# Minibinder design against a HicB family antitoxin

The target is a type II toxin-antitoxin system HicB family antitoxin from a Betaproteobacteria bacterium.

Target sequence: MTFFVEGLSRHHEPETQVRRIGEYQTVAEAIAVAQRTVDEFLRRERKPGMDAKALFSHYQAHGEYPFIFRDDDKTINVPGFNHAHYAMIRAAELCGGKK

Starting binder: SLSNLSVEEKKELLKIYSRIMNKLLDAQIKAEVEGKEEEAEEIRRLIGIYLKIYKKIKKEKDAQ

Co-folded model of the target and the binder:
Amino acid sequence: MTFFVEGLSRHHEPETQVRRIGEYQTVAEAIAVAQRTVDEFLRRERKPGMDAKALFSHYQAHGEYPFIFRDDDKTINVPGFNHAHYAMIRAAELCGGKK
Amino acid sequence: SLSNLSVEEKKELLKIYSRIMNKLLDAQIKAEVEGKEEEAEEIRRLIGIYLKIYKKIKKEKDAQ
């Protein structure tokens, strides 16, 4: 059984808004990759002075949104990952982290 | 049905589905911020359906 992670980038041209991030044998691997995709953007894009709202708004406009599908295409959304919810939590953690 | 469409017609469909998904993404974020978890989950389901159709159109277009 294969799980596909598709990345949606709304700021790209319509023809290139969706790319295959990868294919994985377990849902846990797919979730970890989806989380890493969001984490890497937030860590890379955070600037001094950005609060959580500013960072999340930046992710909304410029980030990549991972979605997870099974190989038979019967599962629309794999349980345990919501890119918007994850990004909100991570943005808050990054901006409220220890000194 | 998709086999009868030109590359240019498929490109126009991709623009349409992209716009739909973008509007649904905005609605999802609004529902998440307002704490409407059930509504947000339904919108996520819809986005997944449109994303699946988008992937099919793109696959067919690229095969031409």
């Amino acid at each position: 059984m294969t799980f596909f992670v598709e990345g949606l980038s709304r700021h790209h041209e319509p023809e290139t808004q969706v790319r295959r991030i990868g294919e994985y044998q377990t849902v846990a691997e797919a979730i970890a990759v989806a989380q890493r995709t969001v984490d890497e953007f937030l860590r890379r894009e955070r600037k001094p002075g950005m609060d959580a709202k500013a960072l999340f708004s930046h992710y909304q406009a410029h980030g990549e949104y991972p979605f997870i599908f099974r190989d038979d295409d019967k599962t629309i959304n794999v349980p345990g990952f919501n890119h918007a919810h994850y990004a909100m939590i991570r943005a808050a953690e990054l901006c409220g982290g220890k000194k | 049905s998709l086999s009868n469409l030109s590359v240019e017609e498929k490109k126009e469909l991709l623009k349409i589905y992209s716009r739909i998904m973008n509007k649904l993404l905005d609605a999802q974020i609004k529902a998440e911020v307002e704490g409407k978890e059930e509504e947000a989950e339904e919108i996520r389901r819809l986005i997944g359906i449109y994303l699946k159709i988008y992937k099919k159109i793109k696959k067919e277009k690229d095969a031409q």

All structures and binding outcomes here are computer predictions, not measurements.

## The target's sheet and its neighboring helices

Step 1 applies Gln28Thr + Val33Tyr + Leu51Met to the starting binder, the first parent. Neither variant nor parent is predicted to be the better binder, so the parent stays. On binder helix 2, Met51 keeps leucine's contacts with the target's Val18, Phe67 and Phe69 and also reaches Glu6 and Leu8, suggesting that this greasy patch accepts a flexible hydrophobe. On helix 1, Thr28 gives up the hydrogen bond to target Asn82, and Tyr33 finds no lasting partner.

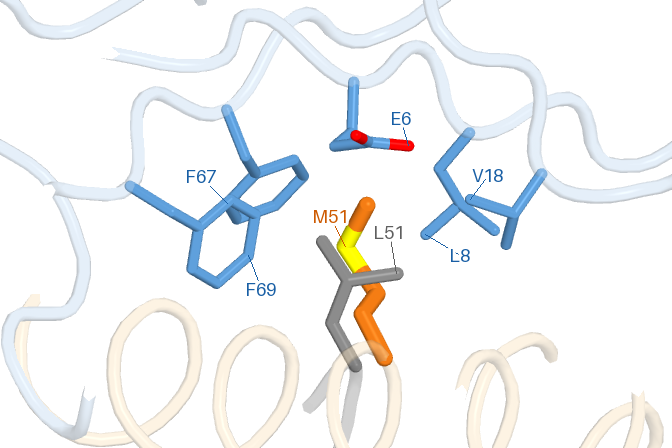
Leu51Met beside target Glu6, Leu8, Val18, Phe67 and Phe69, with the old side chain in gray, the new one in orange and target residues in blue. Dashes in these pictures mark polar contacts in a single prediction; the text counts only contacts that most of the models share.

Step 2 is Leu25Val + Ile29Lys. In silico, affinity falls far below the parent's. The parent's Leu25 rests on target Leu8 and Tyr65, and its Ile29 on target Phe56 and Gln60. The variant cannot be placed reliably, so its contacts are unknown. Shortening one hydrophobe and putting a charge in place of the other plausibly undermines this face of helix 1.

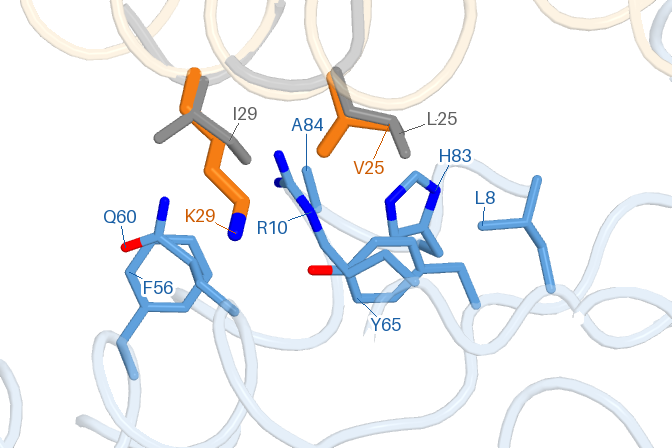
Leu25Val + Ile29Lys, laid onto the parent's pose, near target Leu8, Phe56, Gln60 and Tyr65.

With Ile47Phe + Lys55Trp in step 3, the binder's predicted hold loosens sharply. Phe47 adds target Leu8 and Ile76 to the existing Phe67 contact. Trp55 trades a salt bridge with target Glu6 for a hydrogen bond and lies against Val18 and Arg19. Meanwhile, binder Ile29 leaves target Phe56 and Gln60, so the bulky rings may gain local contact at the cost of the overall fit.

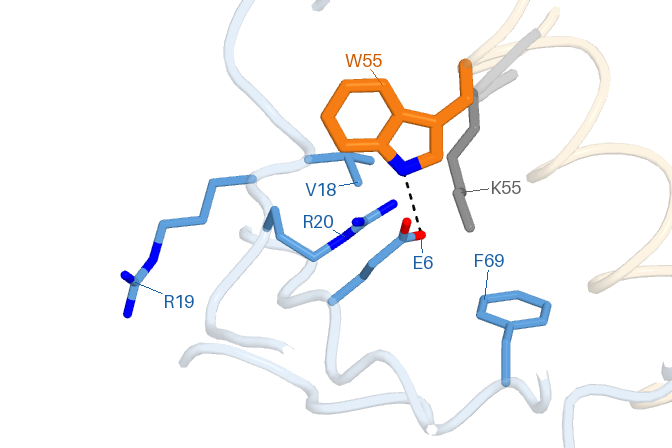
Lys55Trp among target Glu6, Val18, Arg19, Arg20 and Phe69.

Step 4 tries Leu25His + Tyr54Asn, and the parent is by far the better predicted binder. His25 keeps target Tyr65 and hydrogen-bonds to His83, but loses Leu8. Asn54 still touches target Val18, yet seems too short for the hydrogen bonds tyrosine makes to the backbone of target Pro14 and Gln17. Either swap could be responsible.

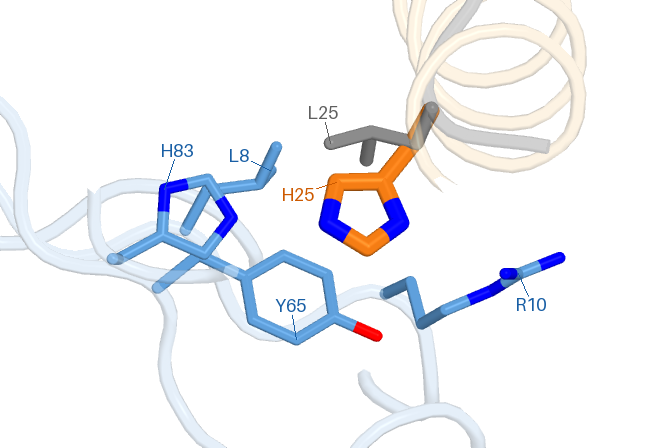
Leu25His with target Leu8, Arg10, Tyr65 and His83.

## The target's Pro14–Glu15 loop

Step 5, Leu14Lys + Ser18Gln, brings a steep decline in computed affinity. Binder position 14 shifts from target Glu15 to Pro14, and Gln18 bonds to the backbone of target His12 where serine bonded to Gln17. The binder's Lys11 and Lys15 also lose their snug contacts with this loop, which suggests that the longer side chains disturb its seating.

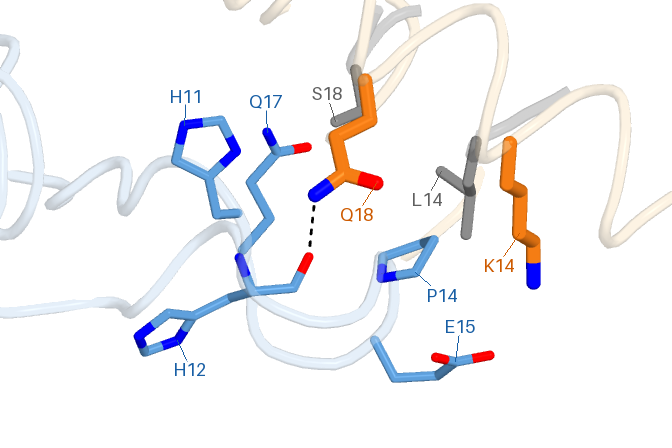
Leu14Lys + Ser18Gln along target His12, Pro14, Glu15 and Gln17.

In step 6, Leu14Trp + Tyr54Val greatly weakens the modelled hold. Trp14 likewise moves from target Glu15 to Pro14, and binder Lys11 and Lys15 lose the same contacts. Val54 only grazes target Val18 and has no hydroxyl to offer the loop backbone. The loop appears to fit best with leucine and tyrosine flanking it.

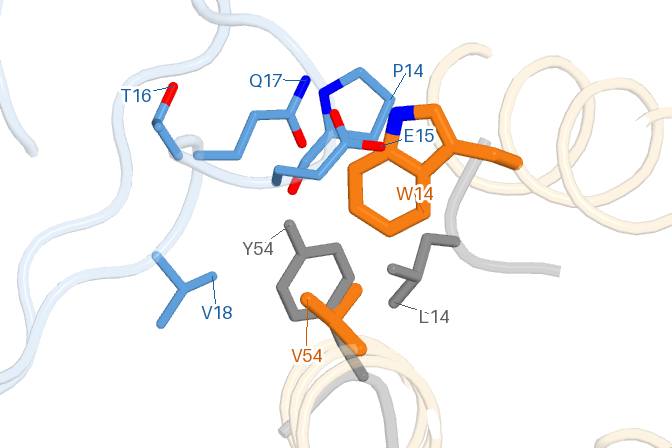
Leu14Trp + Tyr54Val around target Pro14, Glu15, Gln17 and Val18.

## The Phe67–Phe69 strand and flanking loops

Step 7 introduces Arg44His + Gly48Lys. The variant is the better predicted binder and becomes the parent. Gly48 hardly meets the target, whereas Lys48 lays its chain across target Phe67, Phe69 and Ile76 and hydrogen-bonds to the backbone of Ile68 and Thr75. His44 drops a bond to target Asn77, keeps Phe81 and Asn82, and adds Phe67. Filling the space above glycine is an attractive explanation, and lysine also favors a helix more than glycine does, but the swaps are not tested separately.

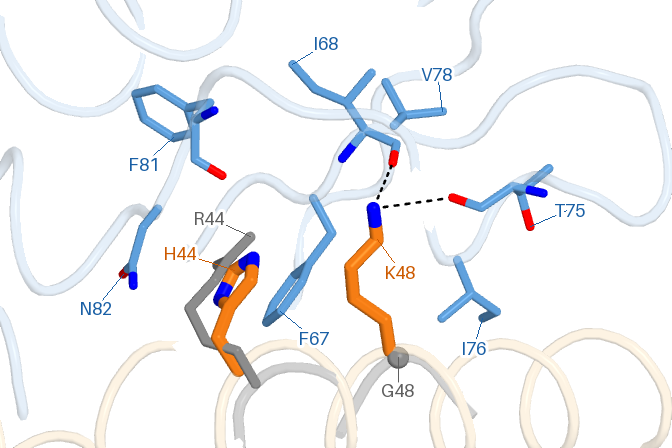
Arg44His + Gly48Lys with target Phe67, Ile68, Thr75, Ile76, Phe81 and Asn82.

Step 8 combines Lys11Arg + Leu14Phe + Lys58Gln, and predicted affinity drops far below the new parent's. Arg11 fails to keep lysine's salt bridge with target Glu15. Phe14 touches both Pro14 and Glu15 of the target, while Gln58 exchanges contact with Glu15 for hydrogen bonds to its backbone and Val18's. Those bonds may be poor compensation for weaker charge pairing and a crowded loop.

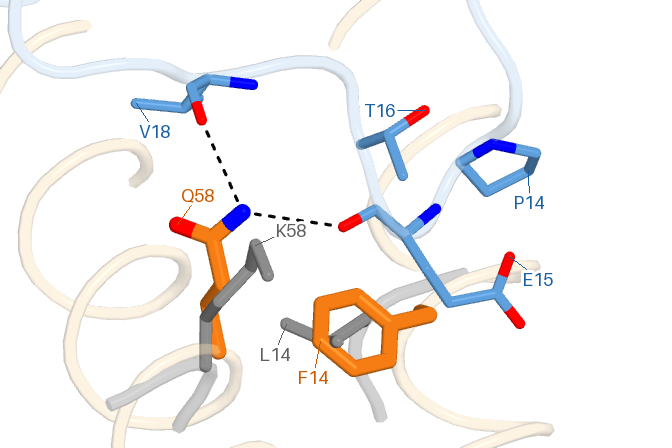
Leu14Phe + Lys58Gln beside target Pro14, Glu15, Thr16 and Val18.

With Glu41Lys + Leu51Val in step 9, the hold is predicted to loosen. Lys41 forfeits glutamate's hydrogen bond to target Asn82. Val51 keeps target Phe69 and picks up Leu8, but loses Val18 and Phe67. Valine may be too small for a patch that leucine and methionine both span.

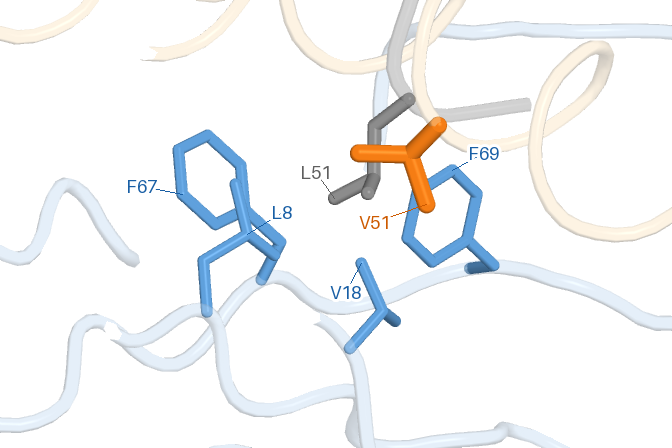
Leu51Val over target Leu8, Val18, Phe67 and Phe69.

Step 10 is Leu14Lys + Gln28Glu + Lys48Arg, and the model prefers the parent by a wide margin. Lys14 forms a salt bridge with target Glu15, yet neighboring binder residues again lose contacts with the loop. Glu28 loses the hydrogen bond to target Asn82. Arg48 bonds to the backbone of target Ile76 but no longer covers Phe67 and Phe69, so positive charge alone does not seem to reproduce lysine's fit.

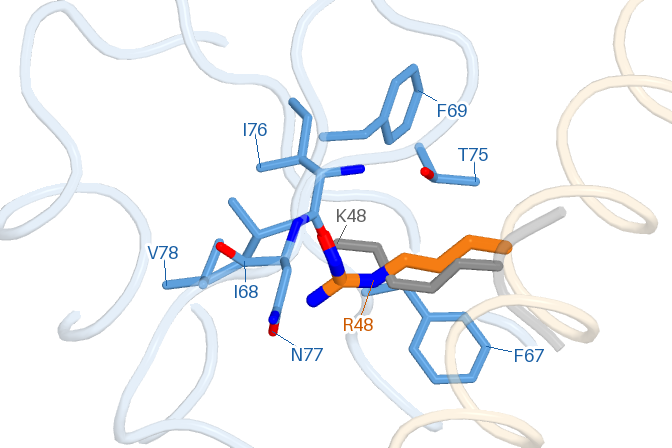
Lys48Arg near target Phe67, Ile68, Phe69, Thr75 and Ile76.

## The target helix bearing Ala84, His85 and Met88

In step 11, Leu25Met + Glu32Asp lowers computed affinity markedly. Met25 keeps target Arg10 and Tyr65 and adds Leu8, so its contacts do not explain the drop. The parent's Glu32 lies along target Ala84, His85 and Met88 and hydrogen-bonds to His85. The shorter Asp32 retains only Met88, which may leave this helix poorly covered.

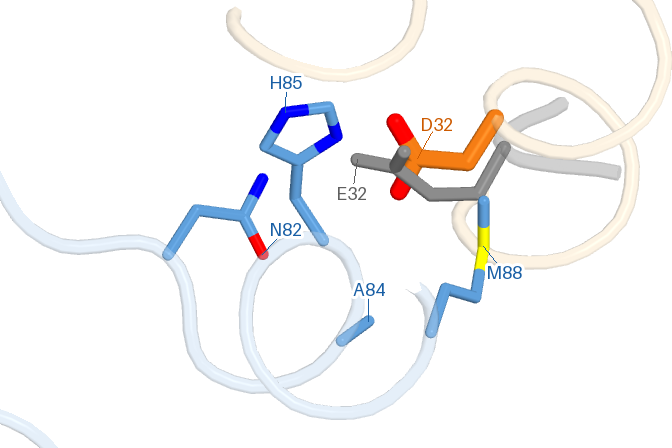
Glu32Asp facing target Ala84, His85 and Met88.

With Glu32Leu + Lys52Leu + Lys55Leu in step 12, the predicted hold tightens, and this variant takes over as parent. Leu32 covers the same target residues as glutamate, without the hydrogen bond. Leu52 exchanges a bond to the backbone of target Asp73 for contact with Phe69. Leu55 gives up the salt bridge to target Glu6 but still touches it, gains Val18, and removes a positive charge near Arg20. Burying nonpolar surface probably outweighs the lost polar bonds, though no single leucine can be credited.

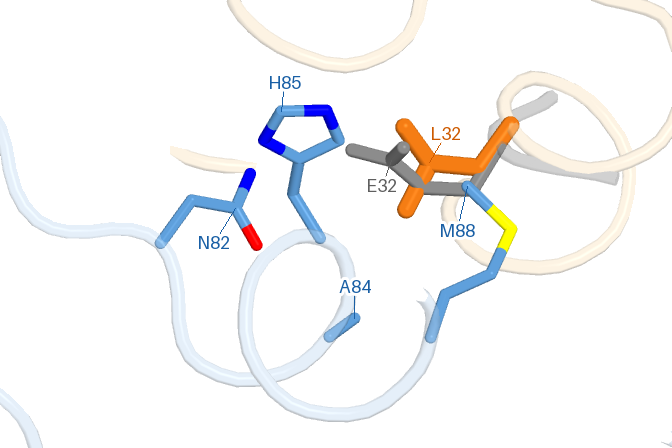
Glu32Leu against target Ala84, His85 and Met88.

## The patch at Val18, Phe67 and Phe69

Step 13 tests Ile43Thr + Leu51Ile, and neither design is the clearly better predicted binder, so the parent is kept. Binder position 43 has no persistent target contact before or after. Ile51 loses target Val18 but stays on Phe67 and Phe69, which may be the more important partners.

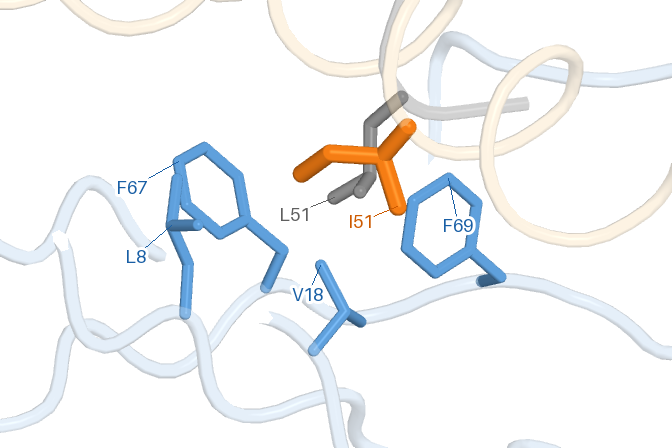
Leu51Ile with target Leu8, Val18, Phe67 and Phe69.

For Leu32Val + Leu51Ile in step 14, in silico affinity is on par with the parent's, and the swaps are not adopted. Val32 preserves the contacts with target Ala84, His85 and Met88, so a smaller hydrophobe apparently suffices there. Ile51 again holds both target phenylalanines and this time touches Glu6.

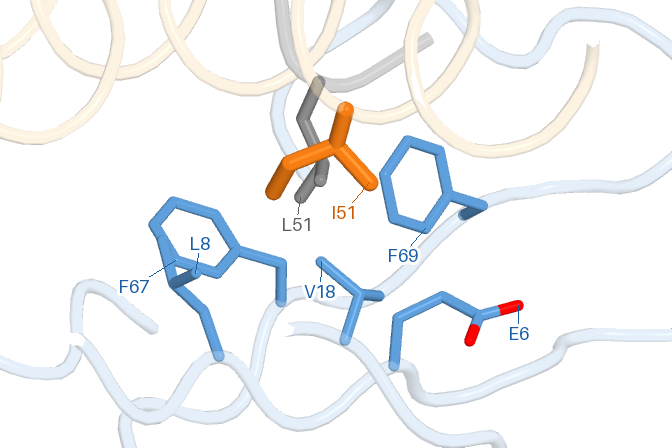
Leu51Ile beside target Glu6, Leu8, Val18, Phe67 and Phe69.

With Lys11Arg + Leu51Ile in step 15, the modelled hold is essentially unchanged, and the parent stands. Ile51 remains on target Phe67 and Phe69. Here Arg11 keeps the salt bridge to target Glu15, which suggests that the loss in step 8 owes more to the accompanying swaps than to arginine itself.

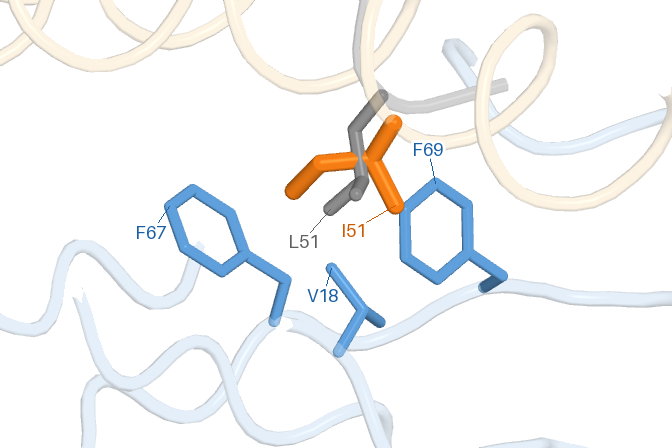
Leu51Ile above target Val18, Phe67 and Phe69.

## The edges of the interface

Step 16 makes Leu32Asn + Ile47Leu, and the parent is the better predicted binder. Leu47 touches target Phe67 just as isoleucine does. Asn32 keeps target Met88 but leaves Ala84 and His85 for Phe56, and the distant salt bridge from binder Lys11 to target Glu15 disappears. As with aspartate, a short polar side chain seems ill suited to position 32.

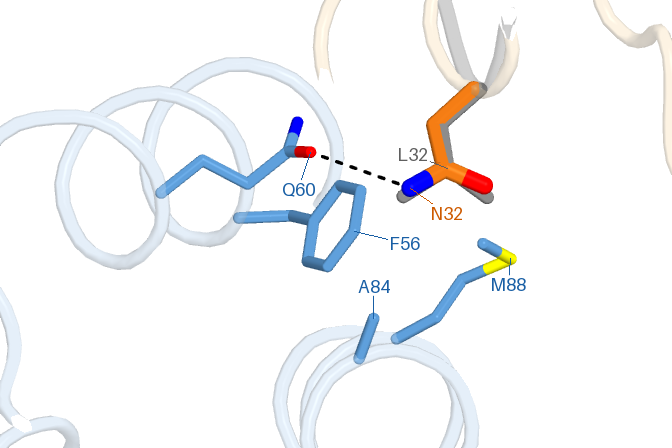
Leu32Asn, with the parent laid onto the new pose, near target Phe56, Gln60, Ala84 and Met88.

Step 17, His44Val + Lys48Trp + Lys61Arg, reduces predicted affinity. Val44 only brushes target Phe67 and Asn82, where histidine sits firmly. Trp48 contacts target Phe69 and Ile76 but loses Phe67 and the bond to the Ile68 backbone. Arg61 lets go of lysine's salt bridge with target Glu15. Each swap gives something up, so the cost may be shared.

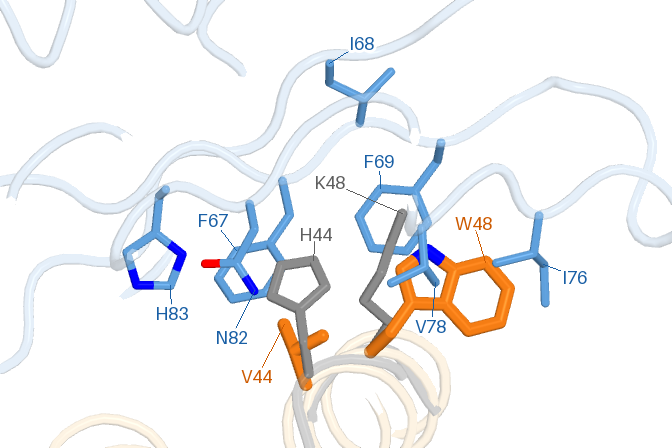
His44Val + Lys48Trp among target Phe67, Ile68, Phe69, Ile76 and Asn82.

With Leu25Ile + Asp26Gln + Leu32Glu in step 18, the computed hold loosens. Ile25 adds target Leu8 and Arg10 to Tyr65, but the neutral Gln26 cannot keep aspartate's salt bridge with Arg10. Glu32 regains its hydrogen bond to target His85 while losing Met88. The lost charge pair and reduced nonpolar cover are both plausible causes.

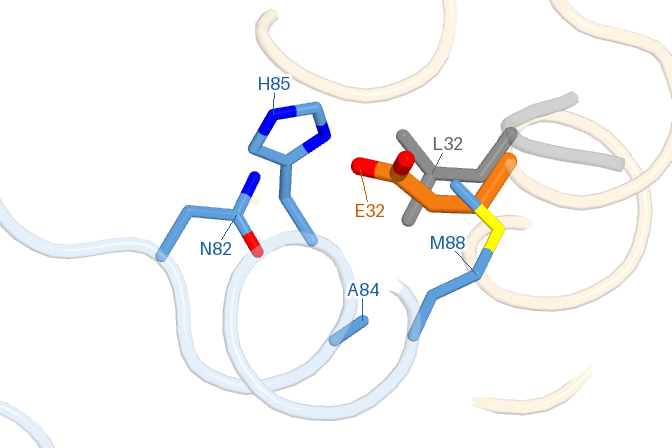
Leu32Glu next to target Asn82, Ala84, His85 and Met88.

## What the target favors

The best design is the step 12 variant, carrying Glu32Leu + Arg44His + Gly48Lys + Lys52Leu + Lys55Leu. It is predicted to bind far better than the start, and its interface is modelled with confidence.

Final binder: SLSNLSVEEKKELLKIYSRIMNKLLDAQIKALVEGKEEEAEEIHRLIKIYLLIYLKIKKEKDAQ

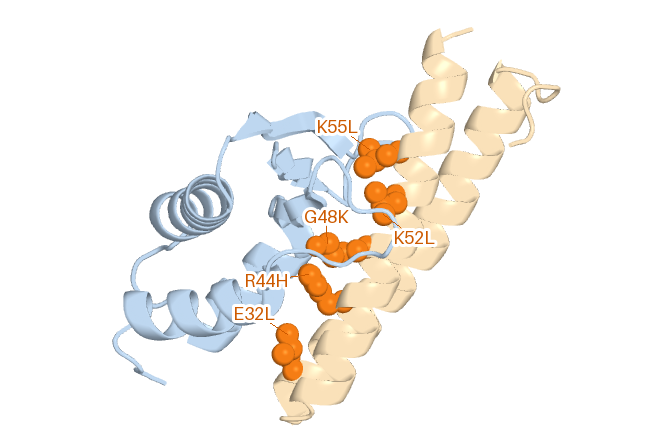
The final complex, with the target in pale blue, the binder in pale orange and side chains that differ from the start as orange spheres.

The predictions favor medium-sized aliphatic side chains over the target's Val18, Phe67 and Phe69: isoleucine at binder position 47, leucine, isoleucine or methionine at 51, and leucines at 52 and 55. Beside them, they favor His44 and Lys48, the lysine combining nonpolar contact with a bond to the target backbone. Against target Ala84, His85 and Met88, binder position 32 does best as leucine or valine.

Around the target's Pro14–Glu15 loop, the favored binder keeps Leu14, Ser18 and Tyr54, with positive charges at 11 and 61 paired with Glu15. It also keeps Asp26 opposite target Arg10, Leu25 on target Tyr65 and Ile29 on target Gln60.

Every variant that replaces binder Leu14, Leu25 or Tyr54 is predicted to bind less well, although other swaps always accompany these. With the same caveat, the predictions disfavor short polar residues at 32, valine at 51, arginine at 48 and large aromatics at 47, 48 or 55. Extra contacts at one site are a poor guide when the rest of the binder loses its seating.